Q: The target is a bacterial putative zinc ribbon domain-containing protein: MADKCPSCGSCGMPLEKPEDFALGDVTRAYCRYCTDARGELLPYEQVLETNTRYYVQSQGITPDAATRLAQALLADMPAWRGRH

The starting binder is a nanobody, numbered sequentially: EVQLLESGGGLVQPGGSLRLSCAASGFTLGSYIMSWVRQAPGKGPEWVSGITKRGDETYYAASVKGRFTISRDNSKNTLYLQMNSLRAEDTAVYYCARMGGFGHEGARDPRGQGTLVTVSS

Structure prediction before any mutation:
């Protein structure tokens, strides 16, 4: 059983529209939120901080749990697997 | 179509127990971190608990720690919340939520319609 659309290789976000992709380029592996203005993957620490902040702010998760959940999210992604 | 369906809510006396279920369809539950969120009447959403993809780590809001247990059965595509020692302040609509990585947007993290838990003497 598979999801219907590709997902960001960094954070797992579904890539449903061209604007979700880095530089709007549907051939790219990462979403616009995990890449800089040149379409290059952001440093791990920045991606981790962004997802941690999202968990705290959007769902009220405690900072410690949000950090651990965001780390678990990223650990299995192609961009980060085996590196953190 | 991605869907989440919560069940198991009801009316229970303080000190009682309930087990909530969340059936997922249209996606593989085991590929995602999952959480439970509740919303009491007249209040904003409050995160309750979270669980890693494999279920090897679980996390709880201070208000429910020691009383609630989150679990998952990925072979059945189902998430659970065991609620013990229920209190009036646990009264809320409970939602399961898929936790994706959205950096700046959570609009694409599906939630179900919720299941009402009422704790009343």
């Amino acid at each position: 059983m598979a999801d219907k659309c590709p997902s960001c290789g960094s954070c797992g976000m579904p890539l449903e529209k061209p604007e979700d992709f880095a530089l709007g380029d549907v051939t790219r592996a990462y979403c616009r939120y995990c890449t800089d203005a040149r379409g290059e993957l952001l440093p791990y620490e920045q991606v981790l901080e962004t997802n941690t902040r999202y968990y705290v702010q959007s769902q009220g998760i405690t900072p410690d749990a949000a950090t651990r959940l965001a780390q678990a999210l990223l650990a299995d992604m192609p961009a980060w697997r085996g590196r953190h | 179509e991605v869907q989440l369906l919560e069940s198991g809510g009801g009316l229970v006396q303080p000190g009682g127990s309930l087990r909530l279920s969340c059936a997922a369809s249209g996606f593989t539950l085991g590929s995602y971190i999952m959480s439970w969120v509740r919303q009491a009447p007249g209040k904003g959403p409050e995160w309750v608990s979270g669980i890693t993809k494999r279920g090897d780590e679980t996390y709880y809001a201070a208000s429910v720690k020691g009383r609630f247990t989150i679990s998952r059965d990925n072979s059945k595509n189902t998430l659970y919340l065991q609620m013990n020692s229920l209190r009036a302040e646990d009264t809320a609509v409970y939602y399961c939520a898929r936790m994706g990585g959205f950096g700046h947007e959570g609009a694409r993290d599906p939630r179900g319609q919720g299941t009402l838990v009422t704790v009343s003497s």

A: All structures and outcomes here come from comparing computed predictions, not from measurements.

Q: The first variant combines S35N and F102S. Binder Ser35 has no stable contact, and Phe102 in CDR3 rests on target Tyr54. Is binding tighter or looser?

A: Neither is predicted, so the starting design remains the parent. Asn35 hydrogen-bonds to target Gln59, while Ser102 only grazes the surface. The new bond may offset the lost ring packing.

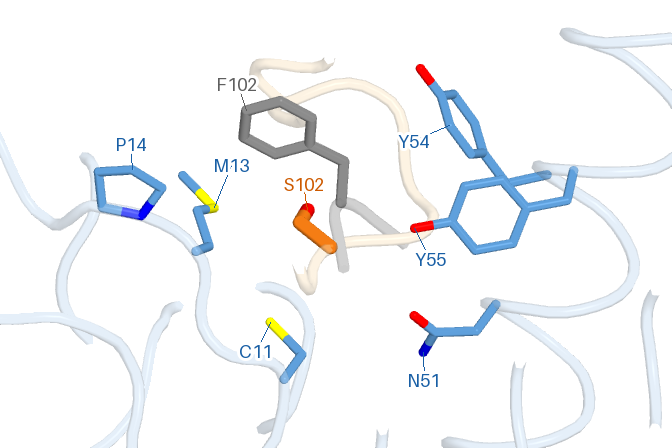
F102S near target Asn51, Tyr54 and Tyr55, with the old side chain gray, the new one orange and target residues blue. Here and below, any dashes link polar atoms that lie close in one sampled model; the text follows the consensus of the predictions, so the two can differ.

Q: Binder Tyr59 in CDR2 lies against target Arg68 and Leu69. Does Y59F enhance affinity, reduce it or leave it alone?

A: It enhances predicted affinity and becomes the parent. The pose shifts, Phe59 also reaches target Ala65, and binder Glu57 gains a salt bridge to target Arg68. Removing the hydroxyl may let the ring settle better against this helix.

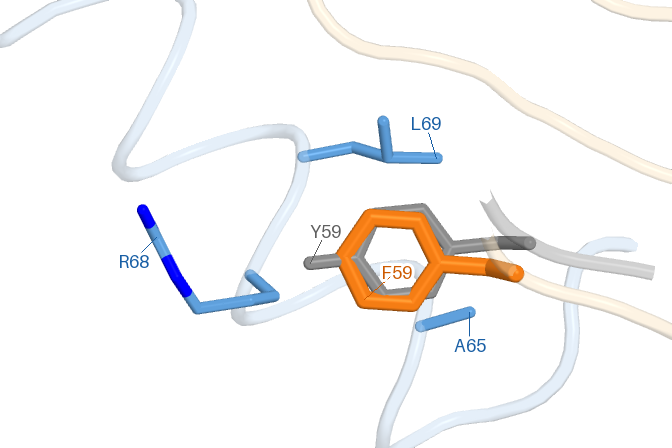
Y59F beside target Ala65, Arg68 and Leu69.

Q: Binder Ile33 in CDR1 touches target Leu69, Ala72 and Leu73. Gain, loss or no change from I33L?

A: A predicted gain, carried forward. Leu33 meets both target leucines and adds no partner, so its different branching may simply fit this hydrophobic patch better.

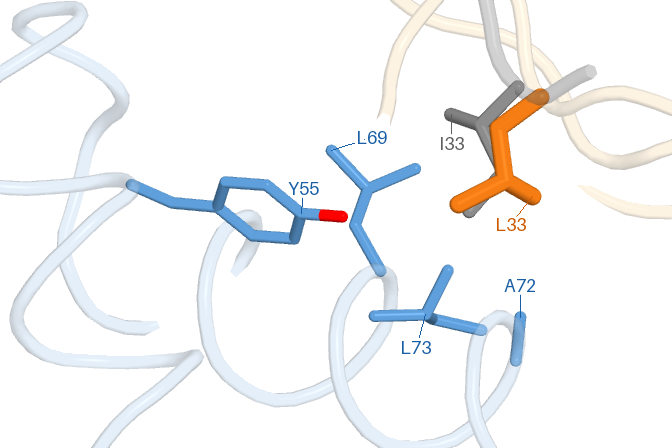
I33L with target Tyr55, Leu69, Ala72 and Leu73.

Q: In CDR3, Met99 contacts target Tyr55 and Leu69, while His104 lies on target Met13 and Pro14 and hydrogen-bonds to the Met13 backbone. Does M99L with H104Y look like a gain or a loss?

A: A gain, by prediction, and both are kept. Leu99 adds target Gln59 and Ile61, while Tyr104 retains the packing without the bond. Branched leucine may fill its site better, though neither change is tested alone.

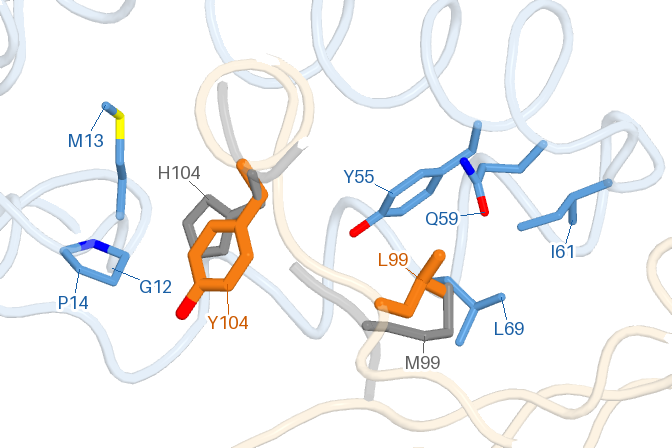
M99L and H104Y among target Met13, Pro14, Tyr55, Gln59, Ile61 and Leu69.

Q: Next come G100L and Y104F. The binder's Gly100 backbone hydrogen-bonds to target Tyr55, and Tyr104 covers target Met13 and Pro14. Tighter or looser?

A: Neither; modelled affinity roughly matches the parent, which stays. Leu100 keeps the backbone bond without adding packing, and Phe104 holds only Pro14. The hydroxyl seems dispensable here, unless the changes cancel.

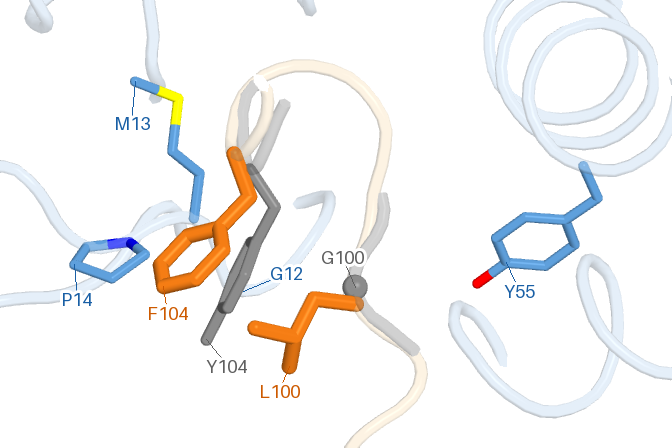
G100L and Y104F near target Met13, Pro14 and Tyr55.

Q: Binder Ile51 in CDR2 brushes target Leu69, and Gly101 in CDR3 skims target Asn51, Tyr54, Tyr55 and Leu73. How would you categorise I51K with G101A?

A: As strongly affinity-reducing in the prediction, so both are dropped. No reliable pose emerges to explain why. Lysine might disturb the nanobody's core, or alanine might crowd a tight spot.

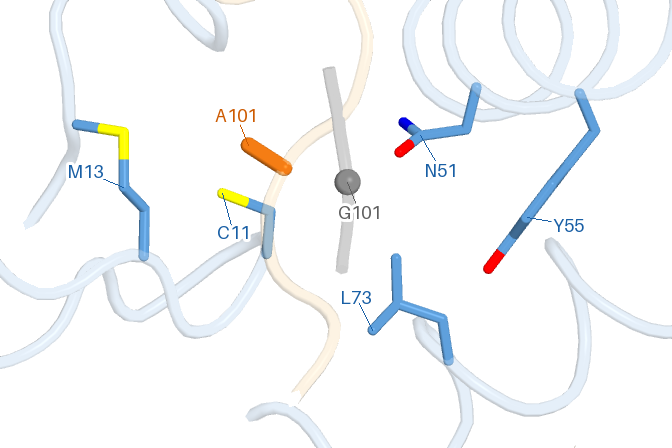
G101A with target Asn51, Tyr55 and Leu73.

Q: Binder Gly100 has its backbone bond to target Tyr55, and Ala107 has no lasting contact. Gain, loss or no change from G100H with A107S?

A: A computed gain, giving a new parent. His100 keeps the bond and adds packing against target Pro14, while Ser107 finds no partner. Binder Tyr104 now touches and hydrogen-bonds to target Glu16, and binder Arg108 meets target Lys17. A ring against proline may steady CDR3, although Ser107 could contribute indirectly.

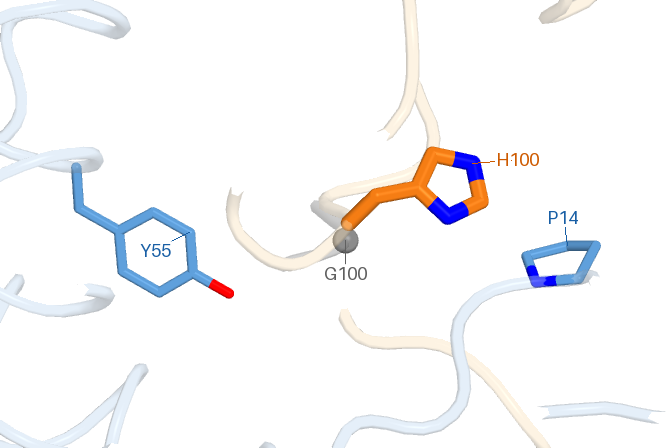
G100H beside target Pro14 and Tyr55.

Q: Binder Gly30 in CDR1 makes no consistent contact. In your view, does G30S help or hurt?

A: It is predicted to be a wash and is not kept. Ser30 does not engage the target either, which probably explains it.

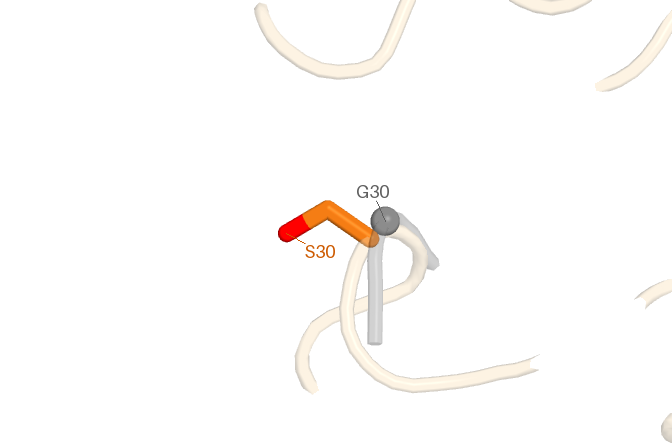
G30S, with no target residue close enough to draw.

Q: Its neighbour Leu29 also lacks a stable contact. Is the L29F variant tighter or looser?

A: Tighter in the prediction, and it becomes the parent. Phe29 has no steady partner, and binder Arg108 loses its packing against target Lys17, so the contacts do not explain the gain.

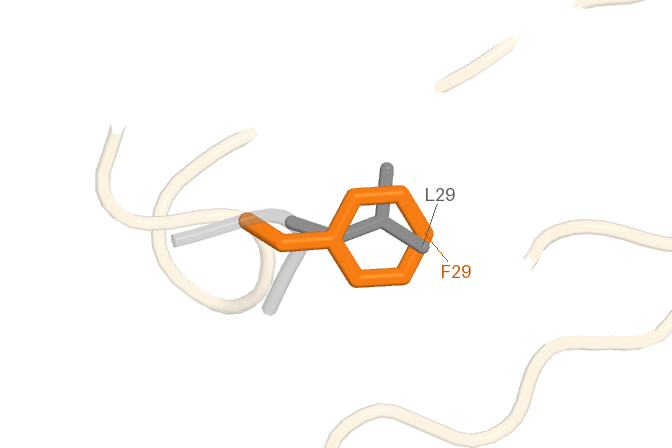
L29F, with no target residue near enough to show.

Q: Binder Glu105 in CDR3 forms a salt bridge with target Lys17. Is E105A enhancing, reducing or neutral?

A: It sharply reduces expected affinity, so the parent stands. Ala105 merely brushes target Tyr54, and the bridge from binder Arg54 to target Asp76 also disappears. The charge pair with Lys17 may help anchor the whole pose.

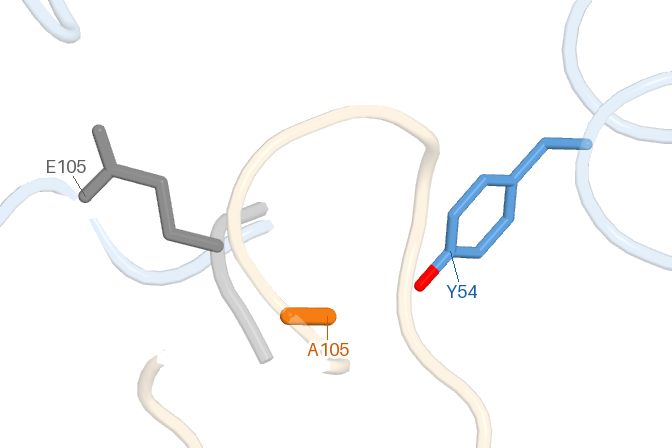
E105A near target Tyr54, with the old binder laid onto the new pose.

Q: Binder Leu99 sits among target Tyr55, Gln59, Ile61 and Leu69, and Glu105 pairs with target Lys17. Gain, loss or no change from L99D with E105D?

A: A large predicted loss, and neither is kept. The pose is too uncertain to read. Burying a charge in a mostly hydrophobic site is probably costly, and the shorter Asp105 may reach Lys17 poorly.

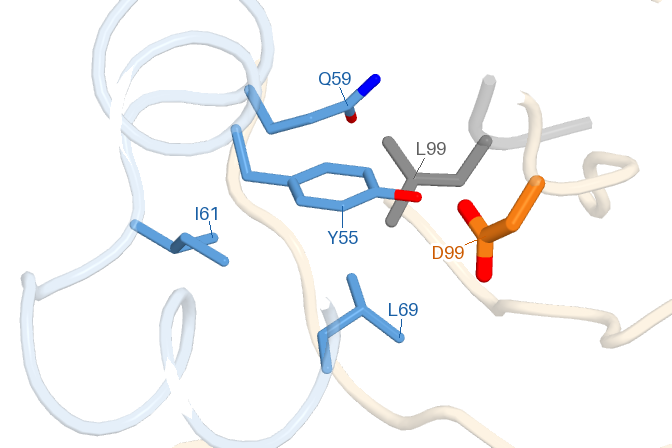
L99D among target Tyr55, Gln59, Ile61 and Leu69.

Q: Binder Phe102 now rests on target Tyr33, Thr50 and Tyr54, with a backbone hydrogen bond to target Asn51. Does F102G seem a gain or a loss?

A: A loss, as modelled, so Phe102 stays. Gly102 keeps only the backbone bond, suggesting that the ring's packing matters in this parent. Target Asp76 also switches from binder Arg54 to Lys53.

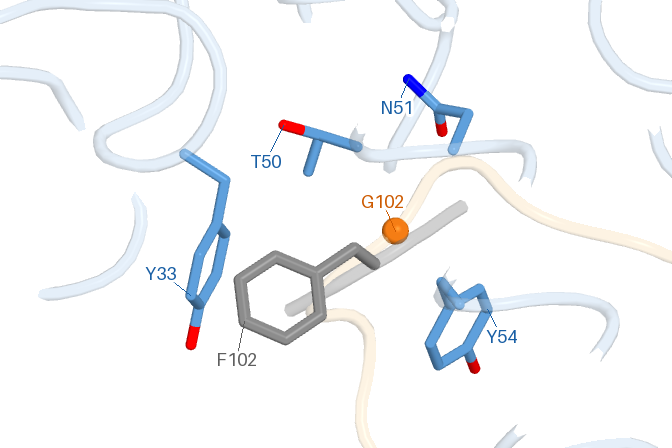
F102G with target Tyr33, Thr50, Asn51 and Tyr54.

Q: F102S with G103E replaces that same ring and a glycine that grazes target Met13 and Tyr33. Tighter or looser?

A: Looser, by prediction, and the parent stays. Both new residues touch target Tyr33 and the backbone bond survives, but packing on target Thr50 and Tyr54 goes. Binder Leu99 also loses target Tyr55 and Leu69. The missing ring is a plausible cause; when F102S is tolerated alongside S35N, the ring has less packing to lose.

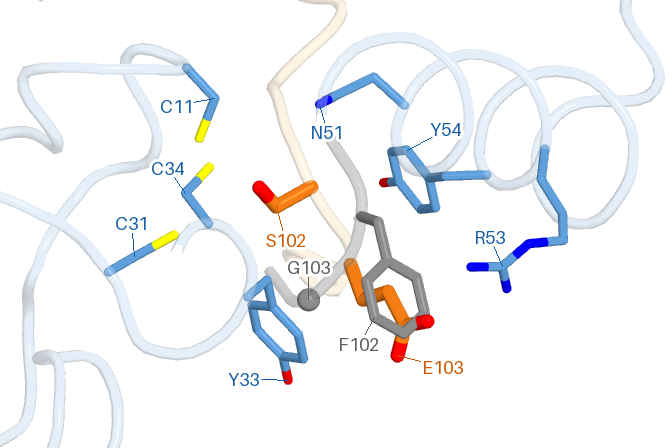
F102S and G103E near target Tyr33, Asn51 and Tyr54.

Q: Binder Leu99 occupies its hydrophobic site, and Arg108 forms salt bridges with target Glu16 and Asp20, close to the like-charged Lys17. How would you categorise L99M with R108F?

A: As a steep reduction in computed affinity, so both are discarded. Met99 keeps only target Tyr55 and Leu69, Phe108 lies against target Gln59, and binder Tyr104 loses target Met13. Broken salt bridges and poorer filling could both contribute.

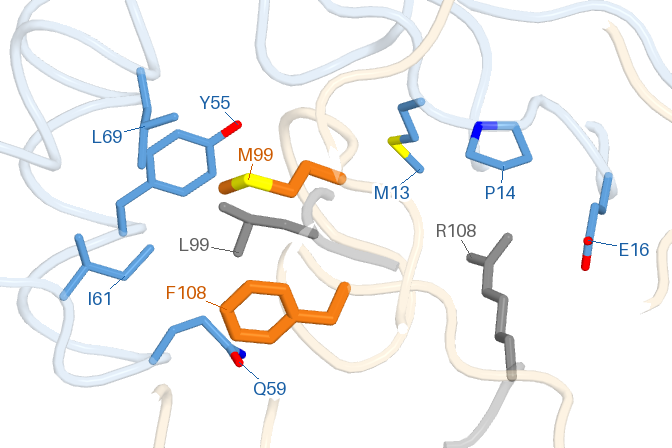
L99M and R108F with target Glu16, Tyr55, Gln59, Ile61 and Leu69.

Q: Binder Phe59 contacts target Ala65, Arg68 and Leu69, while Tyr104 covers target Met13, Pro14 and Glu16, hydrogen-bonding to the last. Gain, loss or no change from F59Y with Y104H?

A: A large loss is predicted, leaving the parent in place. Tyr59 keeps the same partners, but His104 has no stable contact, and binder Arg54 and Arg108 lose their bridges to target Asp76 and Asp20. That points toward position 104, though the earlier Y59F result suggests Tyr59 costs something too.

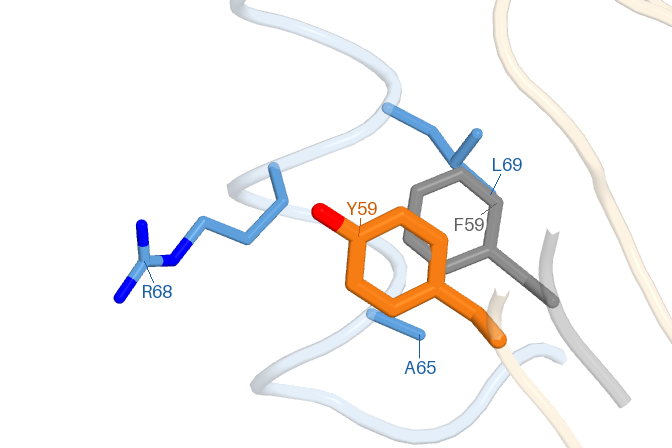
F59Y beside target Ala65, Arg68 and Leu69.

Q: Binder Gly101 lightly touches target Asn51, Tyr54, Tyr55 and Leu73. Would you expect G101F to help or hurt?

A: It hurts predicted binding badly and is dropped. Phe101 reaches target Cys11, Cys34, Val47, Asn51 and Leu73, but binder Leu99 loses target Gln59, and binder His100 loses target Pro14. Target Asp76 again trades binder Arg54 for Lys53. The ring probably displaces the loop, consistent with the loss in the variant containing G101A.

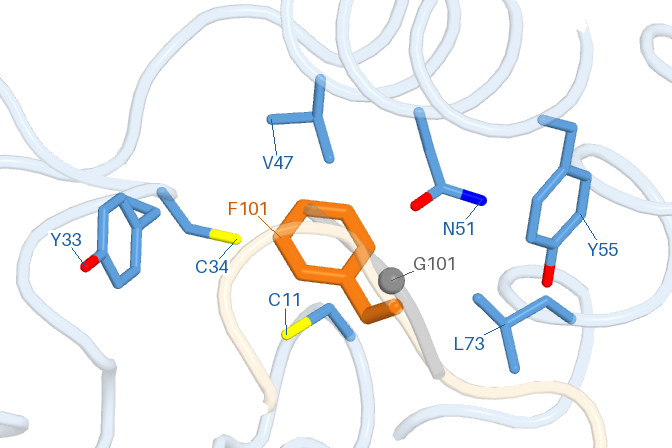
G101F among target Cys11, Cys34, Val47, Asn51 and Leu73.

Q: Which design is best overall?

A: The one carrying L29F, I33L, Y59F, M99L, G100H, H104Y and A107S. It is predicted to bind far better than the start, with a confidently modelled interface.

Its sequence is: EVQLLESGGGLVQPGGSLRLSCAASGFTFGSYLMSWVRQAPGKGPEWVSGITKRGDETFYAASVKGRFTISRDNSKNTLYLQMNSLRAEDTAVYYCARLHGFGYEGSRDPRGQGTLVTVSS

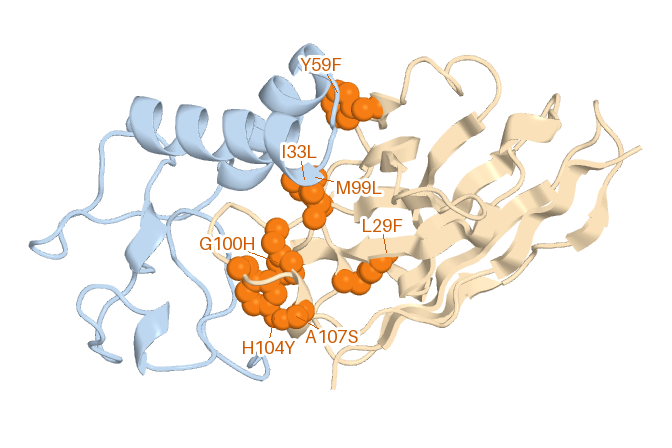
The final complex, with the target pale blue, the binder pale orange and side chains that differ from the start as orange spheres.

Q: What does this target want from a binder?

A: The predictions favor well-fitted hydrophobic side chains around target Leu69: leucine at binder positions 33 and 99, and phenylalanine at 59. In CDR3 they favor rings, with Phe102 against target Tyr33 and Tyr54, and His100 and Tyr104 around target Pro14, although the evidence for 99, 100 and 104 comes from paired changes. Binder Phe29 helps for reasons the contacts leave open.

They also favor complementary charges, pairing binder Glu105 with target Lys17, Arg108 with target Glu16 and Asp20, Glu57 with target Arg68, and Arg54 with target Asp76. They argue against adding a side chain at binder Gly101, placing a charge at 99, removing the ring at 102, or giving up the salt bridges at 105 and 108.